# Nanobody variants against a DUF4242 domain-containing protein

The target is a DUF4242 domain-containing protein from a Dehalococcoidia bacterium.

Target sequence: MGLYKVRRVVGELAQDEVDAAALRSIWCLSDYPNVTWHHSMWDKEAGELICLYEAPNEEIIREHAEAARLPCDEVREVSFIDPQEYLHG

Starting nanobody, numbered sequentially along the chain: QVQLVESGGGSVQAGGSLRLSCAASGVTLDTMHSGWFRQAPGKQREFVAAIKSGGGSTYYADSVKGRFTITRDNAKNTMYLQMDSLKPEDTAVYYCNAFTEVGRGRYDFYWGQGTQVTVSS

Structure prediction before any mutation:
């Protein structure tokens, strides 16, 4: 299991198109039980989505993207840094 | 224990209308994201329409926008797909689906068994 950054070149999209893509993505996860979508960032000016997934490998992320009809322009294993891990009361 | 049951499928001439129903038991559709998928012979299953939990927004595939309408009746725990101006390419088995988040990034999915829609030219 690893954490992956997925860059998707989507161009100019309306909000309802992003919402439909998100729902489509989640529905396809029914075929990929080892894939977890954490969150995504939408850069409207760049026409890109940066999505964060947990998955066994890069190939299954690309398979999911094909099933969901989503662009999959870059997939790279990453580590998440959470400020909450550094906060002490 | 959880069941989604489709009904309302059948045969109709092009230009006609059908209304599909998806009755749920063992879950409450109001708290779930739900929708319709379809699969024609020899093709992959494709998204048709969705409605978000909590009286939510609706979404449609481009091929059905303006012709199909998804609604939910929370009192009957039933989701509907009104299909107008039907075309032969709408011929498929239609499946209802619902899902809910059960943990961060984890989902329970429920699928119906499907109902056949056939549109003759």
């Amino acid at each position: 299991m690893g954490l992956y950054k997925v860059r998707r070149v989507v161009g100019e999209l309306a909000q309802d198109e992003v919402d439909a893509a998100a729902l489509r993505s989640i529905w396809c996860l029914s075929d990929y039980p080892n894939v977890t979508w954490h969150h995504s960032m939408w850069d409207k000016e760049a026409g890109e989505l940066i999505c964060l997934y947990e998955a066994p490998n890069e190939e299954i992320i690309r398979e999911h993207a094909e099933a969901a009809r989503l662009p999959c322009d870059e997939v790279r294993e990453v580590s998440f840094i959470d400020p909450q891990e550094y906060l002490h009361g | 224990q959880v069941q989604l049951v489709e009904s309302g499928g059948g045969s109709v001439q092009a230009g006609g209308s059908l209304r599909l129903s998806c009755a749920a038991s063992g879950v409450t559709l109001d708290t779930m994201h739900s929708g319709w998928f379809r699969q024609a012979p020899g093709k992959q299953r494709e998204f048709v329409a969705a409605i978000k939990s909590g009286g939510g927004s609706t979404y449609y595939a481009d091929s059905v926008k303006g012709r199909f309408t998804i609604t939910r009746d929370n009192a009957k725990n039933t989701m509907y797909l009104q299909m107008d101006s039907l075309k032969p390419e709408d011929t498929a088995v239609y499946y209802c689906n619902a899902f809910t988040e059960v943990g961060r990034g984890r989902y329970d999915f429920y699928w119906g068994q499907g109902t056949q829609v056939t549109v003759s030219s």

All structures and binding effects here are computed, so however plausible, they remain unmeasured predictions.

## 1. p.Asn97Met

The substitution p.Asn97Met in the binder's CDR3 is predicted to leave binding about the same as in the starting design. Asn97 touches target Trp27 and hydrogen-bonds to it, whereas methionine keeps only the nonpolar contact. That bond therefore seems dispensable, or offset by the greasier side chain. The starting design remains the baseline, the best so far.

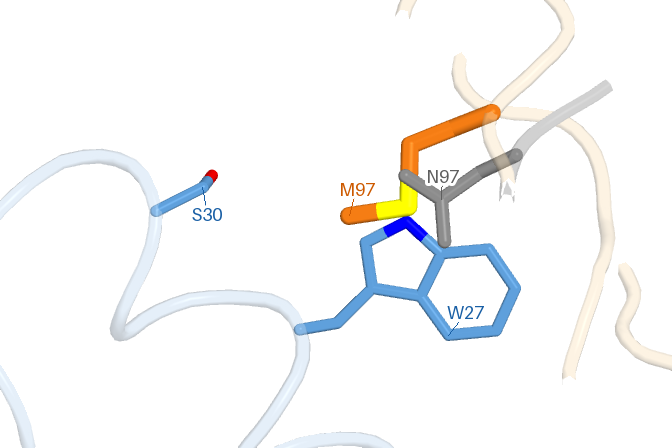
p.Asn97Met near target Trp27 and Ser30, with the old side chain gray, the new one orange and target residues blue. The close-ups each come from a single predicted structure, whose polar contacts are dashed; the text follows the consensus of the predictions, so the two can differ.

## 2. p.Gly35Ala

In CDR1, p.Gly35Ala is predicted to weaken binding. Binder Gly35 only grazes target Trp27, and the alanine variant cannot be placed reliably on the target. Glycine may leave room for the bulky indole that even a methyl group would crowd. Gly35 stays.

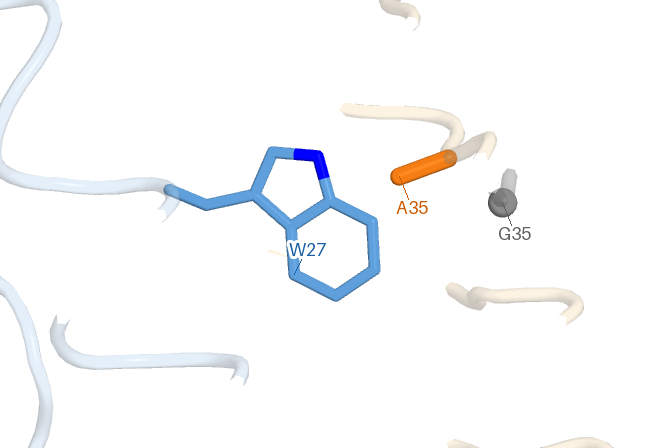
p.Gly35Ala beside target Trp27.

## 3. p.Tyr59Met

Weaker binding is predicted for p.Tyr59Met in CDR2. Binder Tyr59 lies along a target helix, touching Asp16, Asp19, Ala20 and Leu23 and hydrogen-bonding to Asp19. The variant's binding mode is uncertain, but methionine lacks both the broad ring and the hydroxyl, which may explain the loss. It is not kept.

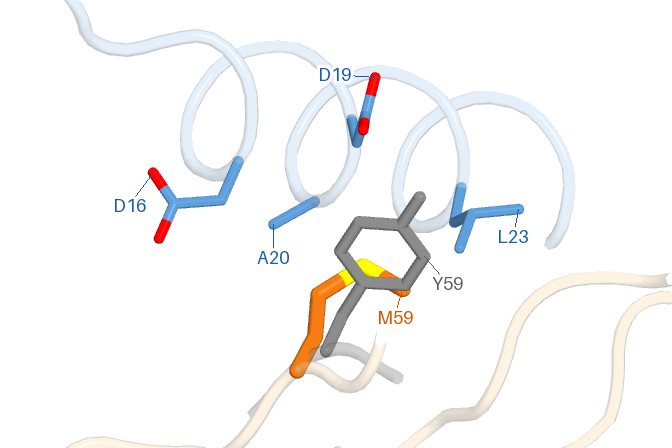
p.Tyr59Met with target Asp16, Asp19, Ala20 and Leu23.

## 4. p.Asn97Leu and p.Phe109Ile

Together, the CDR3 substitutions p.Asn97Leu and p.Phe109Ile are predicted to weaken binding. In the baseline, Asn97 bonds to target Trp27, while Phe109 covers target Ile26, Trp27, Leu29 and Ser30. No dependable complex emerges for the variant. Isoleucine may cover that patch less well than a ring, but the two effects cannot be separated, and both substitutions are dropped.

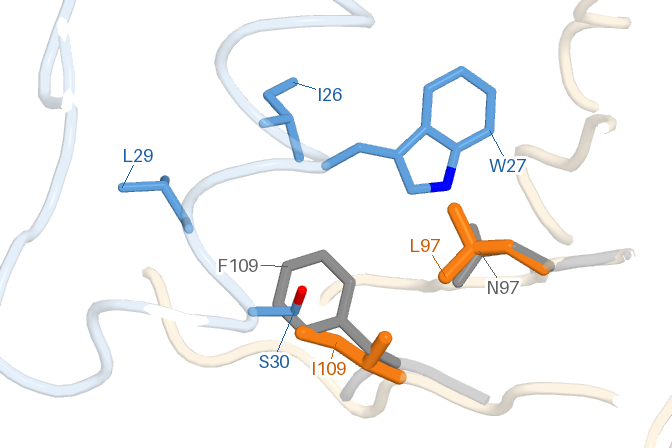
p.Asn97Leu and p.Phe109Ile laid onto the baseline pose, with target Ile26, Trp27, Leu29 and Ser30.

## 5. p.Tyr59Arg

With p.Tyr59Arg, binding is predicted to weaken. Arginine could in principle pair with target Asp16 or Asp19, yet the variant finds no trustworthy orientation. A flexible, charged chain is probably a poor replacement for a ring that also covers target Ala20 and Leu23. The binder keeps Tyr59.

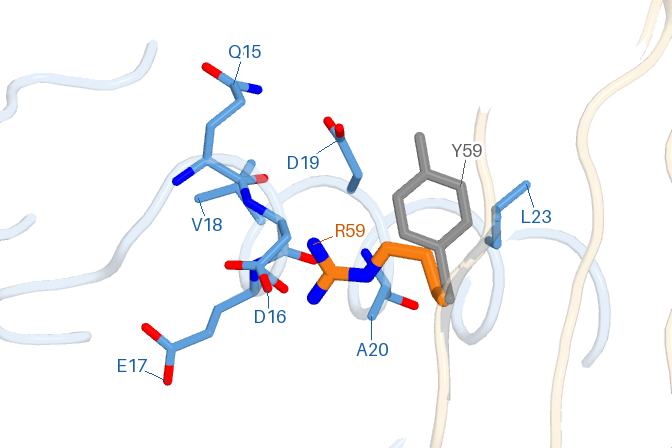
p.Tyr59Arg laid onto the baseline pose, near target Asp16, Asp19, Ala20 and Leu23.

## 6. p.Gly35Ser

The substitution p.Gly35Ser is predicted to weaken binding and is discarded. As with alanine, glycine's light contact with target Trp27 gives way to an uncertain complex. Small polar and nonpolar side chains fare alike, suggesting that this binder position needs glycine's lack of bulk or its backbone freedom.

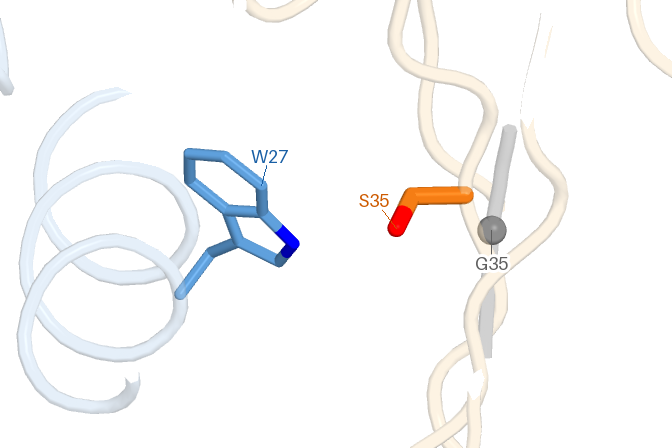
p.Gly35Ser beside target Trp27.

## 7. p.Asn97Thr

For p.Asn97Thr, the prediction is much stronger binding. Like asparagine, threonine touches target Trp27 and hydrogen-bonds to it. The new contacts are in the binder's framework, where Glu46 forms a salt bridge with target Arg69 and Trp111 settles against target Ser30. The compact, β-branched side chain may let the surfaces seat better, though its own contacts do not explain the gain. This variant becomes the baseline.

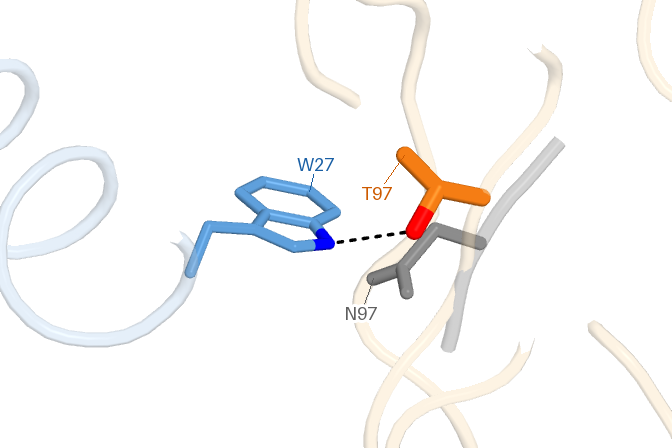
p.Asn97Thr beside target Trp27.

## 8. p.Tyr59Lys

On the Thr97 baseline, p.Tyr59Lys is predicted to weaken binding sharply. Lysine forms a salt bridge with target Asp16 and still touches Asp19, but loses tyrosine's contacts with Ala20 and Leu23. Taken with methionine and arginine, this suggests that the ring's coverage of the helix matters more than charge pairing. Tyr59 is retained.

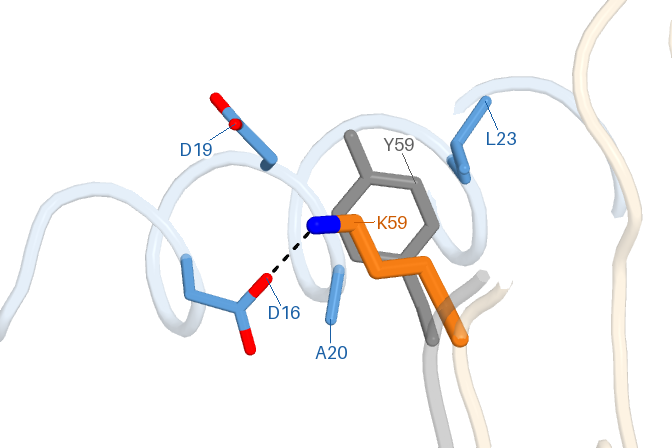
p.Tyr59Lys with target Asp16, Asp19, Ala20 and Leu23.

## 9. p.His33Ile and p.Phe109His

Combining p.His33Ile in CDR1 with p.Phe109His is predicted to weaken binding greatly. Binder His33 only brushes target Trp27, while isoleucine rests against both Leu23 and Trp27. Binder His109 still touches target Trp27, Leu29 and Ser30, but trades phenylalanine's packing against Ile26 for a hydrogen bond to its backbone.

Binder Trp111 also loses its contact and hydrogen bond with target Ser30. A polar ring may suit this largely hydrophobic patch poorly, although either substitution could be responsible. Neither is kept.

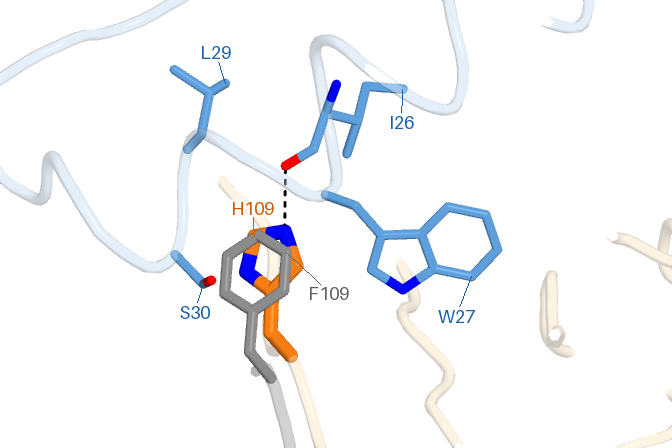
p.Phe109His with target Ile26, Trp27, Leu29 and Ser30.

## 10. p.Phe99Leu

In CDR3, p.Phe99Leu is predicted to weaken binding. Binder Phe99 spans target Leu23, Ile26 and Trp27, neighbors on one helical face. Leucine holds the last two but no longer reaches Leu23, so hydrophobicity alone appears insufficient without phenylalanine's shape. The baseline stands.

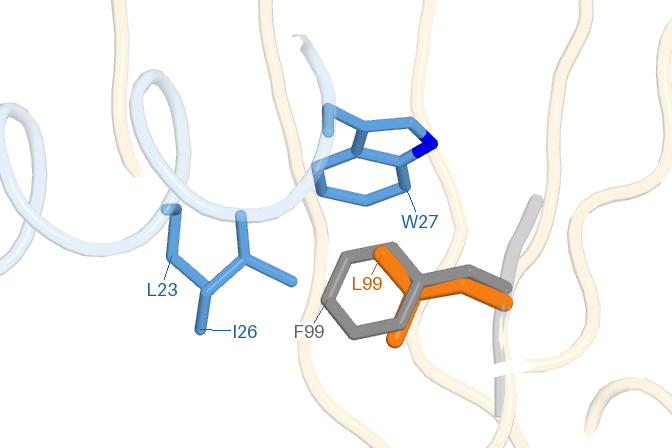
p.Phe99Leu with target Leu23, Ile26 and Trp27.

## 11. p.Tyr107Arg

A large drop in binding is predicted for p.Tyr107Arg, also in CDR3. Tyrosine lies against target Ile26 and Leu29, while arginine touches only Ile26. Binder Phe109 loses Leu29 too, and binder Trp111 loses its hydrogen bond to target Ser30. The ring probably both covers these aliphatic residues and supports its neighbors, so Tyr107 stays.

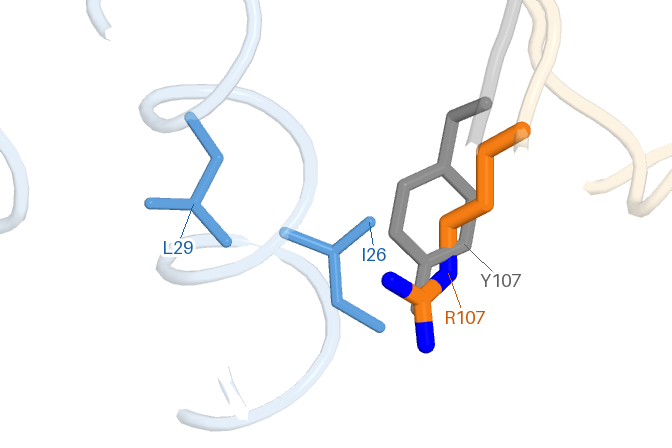
p.Tyr107Arg with target Ile26 and Leu29.

## 12. p.Phe99Trp

The substitution p.Phe99Trp is predicted to weaken binding severely and is set aside. Phenylalanine fits against target Leu23, Ile26 and Trp27, but the tryptophan variant has no reliable placement. Given the leucine result, the site seems size-selective, with leucine too short and tryptophan too bulky.

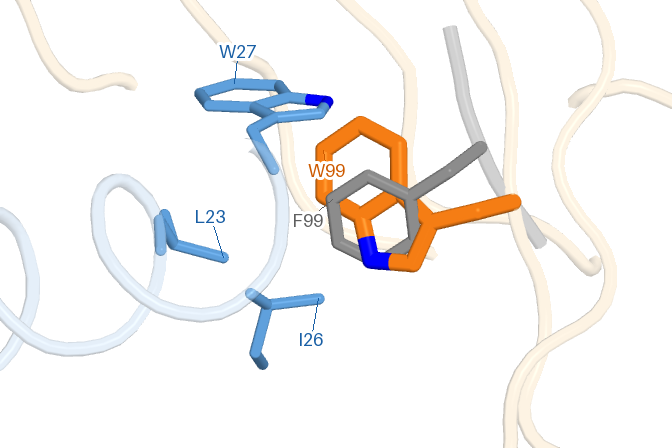
p.Phe99Trp with target Leu23, Ile26 and Trp27.

## 13. p.Arg104Tyr

In CDR3, p.Arg104Tyr is predicted to strengthen binding. Arginine makes no lasting contact with the target, whereas tyrosine leans against target His38, on a strand, and hydrogen-bonds to it. This extension of the interface apparently outweighs the loss of binder Tyr107's contact with target Leu29. Tyr104 joins Thr97 in the baseline.

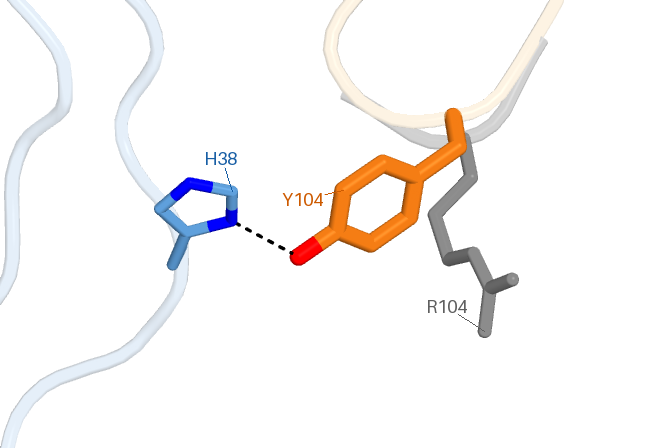
p.Arg104Tyr beside target His38.

## 14. p.Asp30Ser

Binding is predicted to stay essentially unchanged with p.Asp30Ser in CDR1. Neither side chain at this binder position engages the target consistently. A hydrogen bond from binder Gln44 to target Arg69 disappears, with no evident cost. The baseline keeps Asp30.

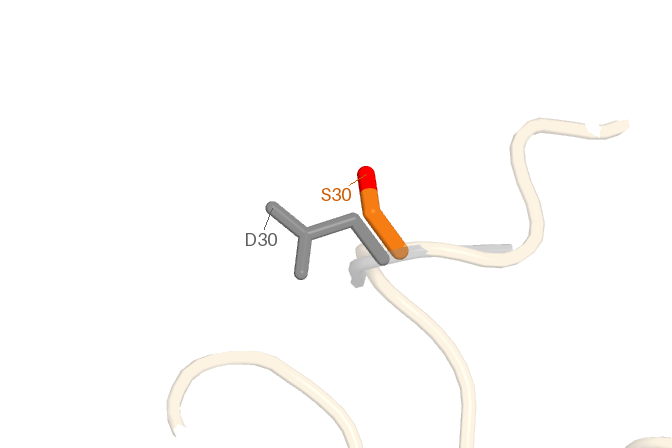
p.Asp30Ser, with no target residue close enough to draw.

## 15. p.His33Asn and p.Lys52Arg

Pairing p.His33Asn in CDR1 with p.Lys52Arg in CDR2 is predicted to strengthen binding. Previously, binder His33 only skimmed target Trp27, and binder Lys52 target Leu23. Both new side chains sit against Leu23. Binder Tyr59 also regains its hydrogen bond to target Asp19, and binder Tyr107 its contact with target Leu29.

Fuller enclosure of Leu23 may explain the gain, though neither substitution can be credited alone. Both enter the baseline.

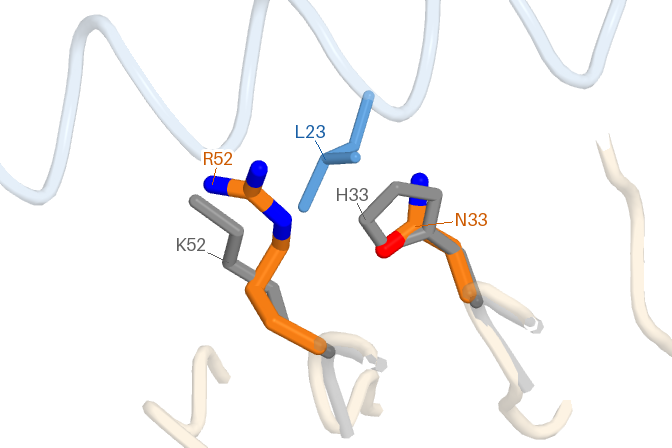
p.His33Asn and p.Lys52Arg around target Leu23.

## 16. p.Thr97Asn

The reversion p.Thr97Asn is predicted to weaken binding substantially. Both residues touch and hydrogen-bond to target Trp27. However, binder Arg52 loses target Leu23, and binder Trp111 loses its bond to target Ser30. Relief of a like-charge approach between binder Asp62 and target Glu17 evidently does not compensate. Threonine again appears to help through the fit of the wider interface, and it stays.

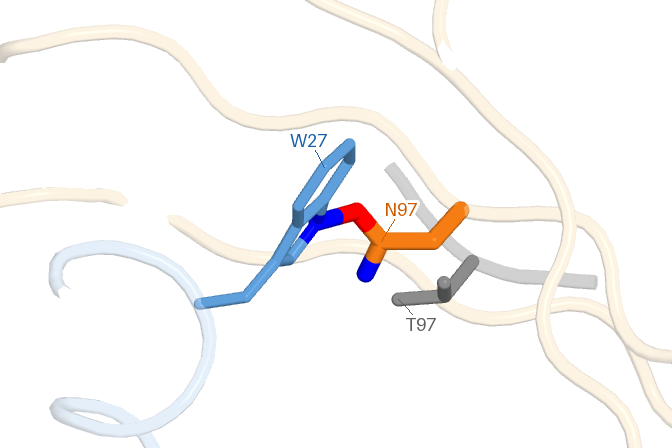
p.Thr97Asn beside target Trp27.

## 17. p.Thr31Asp and p.Ser34Ile

Little change in binding is predicted for the CDR1 pair p.Thr31Asp and p.Ser34Ile. Binder position 31 has no persistent target contact with either residue, and position 34 remains at the fringe of target Trp27. Binder Arg52 exchanges its contact with target Leu23 for a salt bridge with target Asp19, perhaps an even trade. The pair is not carried forward.

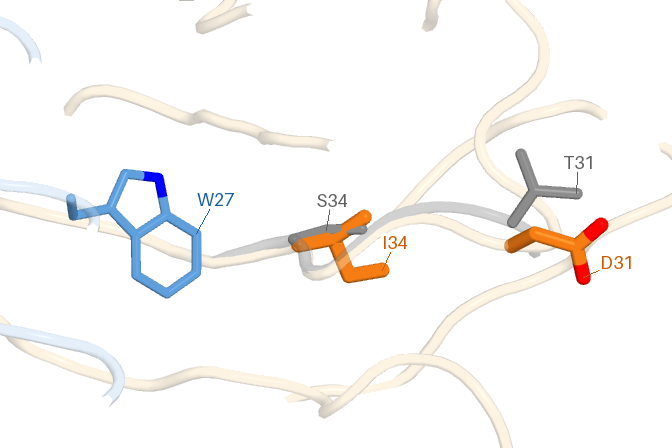
p.Thr31Asp and p.Ser34Ile, with target Trp27.

## 18. p.Thr97Phe and p.Phe99Leu

Introduced together, p.Thr97Phe and p.Phe99Leu are predicted to weaken binding greatly. In the baseline, Thr97 bonds to target Trp27 and Phe99 spans target Leu23, Ile26 and Trp27, but the variant's placement is unresolved. Leu99 was already unfavorable alone. A ring at position 97 may add crowding, though its share is unknown. Neither is adopted.

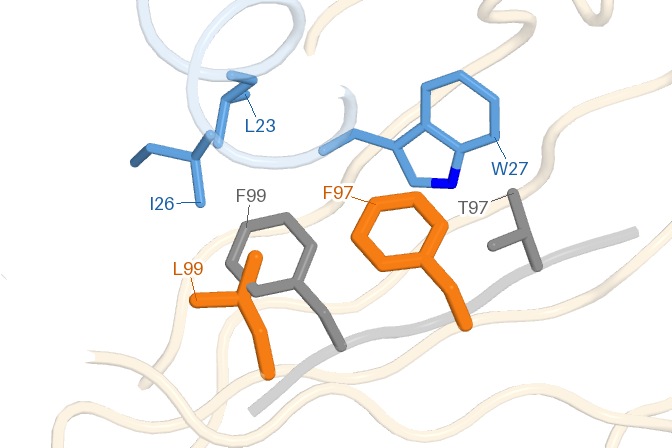
p.Thr97Phe and p.Phe99Leu with target Leu23, Ile26 and Trp27.

## The best design and what the target wants

Variant 15 is the best overall, carrying p.His33Asn, p.Lys52Arg, p.Asn97Thr and p.Arg104Tyr. Its interface is modelled with confidence, and it is predicted to bind much more strongly than the starting design.

Final sequence: QVQLVESGGGSVQAGGSLRLSCAASGVTLDTMNSGWFRQAPGKQREFVAAIRSGGGSTYYADSVKGRFTITRDNAKNTMYLQMDSLKPEDTAVYYCTAFTEVGYGRYDFYWGQGTQVTVSS

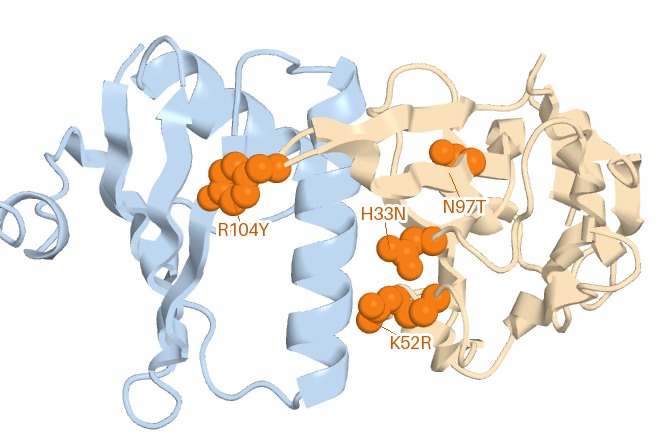
The final complex, with the target pale blue, the binder pale orange and side chains that differ from the start as orange spheres.

The predictions favor close coverage of the target's helical patch of Leu23, Ile26, Trp27, Leu29 and Ser30. Trp27 is central, surrounded by binder Phe37, Ala50, Thr97, Phe99, Phe109 and Trp111. Here the preferred residues are a compact threonine at 97, a phenylalanine-sized ring at 99 and glycine at 35. Aromatic Tyr107 and Phe109 cover target Ile26 and Leu29, although position 109 was never changed alone.

Around that core, the predictions favor binder Tyr59 along target Asp16 to Leu23, the Asn33 and Arg52 pair against target Leu23, and Tyr104 bonding to target His38. Framework salt bridges join binder Arg45 to target Asp31 and binder Glu46 to target Arg69, though neither was tested directly.

The predictions argue against adding a side chain at binder position 35, resizing Phe99, or replacing Tyr59 or Tyr107 with flexible charged residues, even where a salt bridge results. The changes tried at binder positions 30, 31 and 34 offer no predicted gain.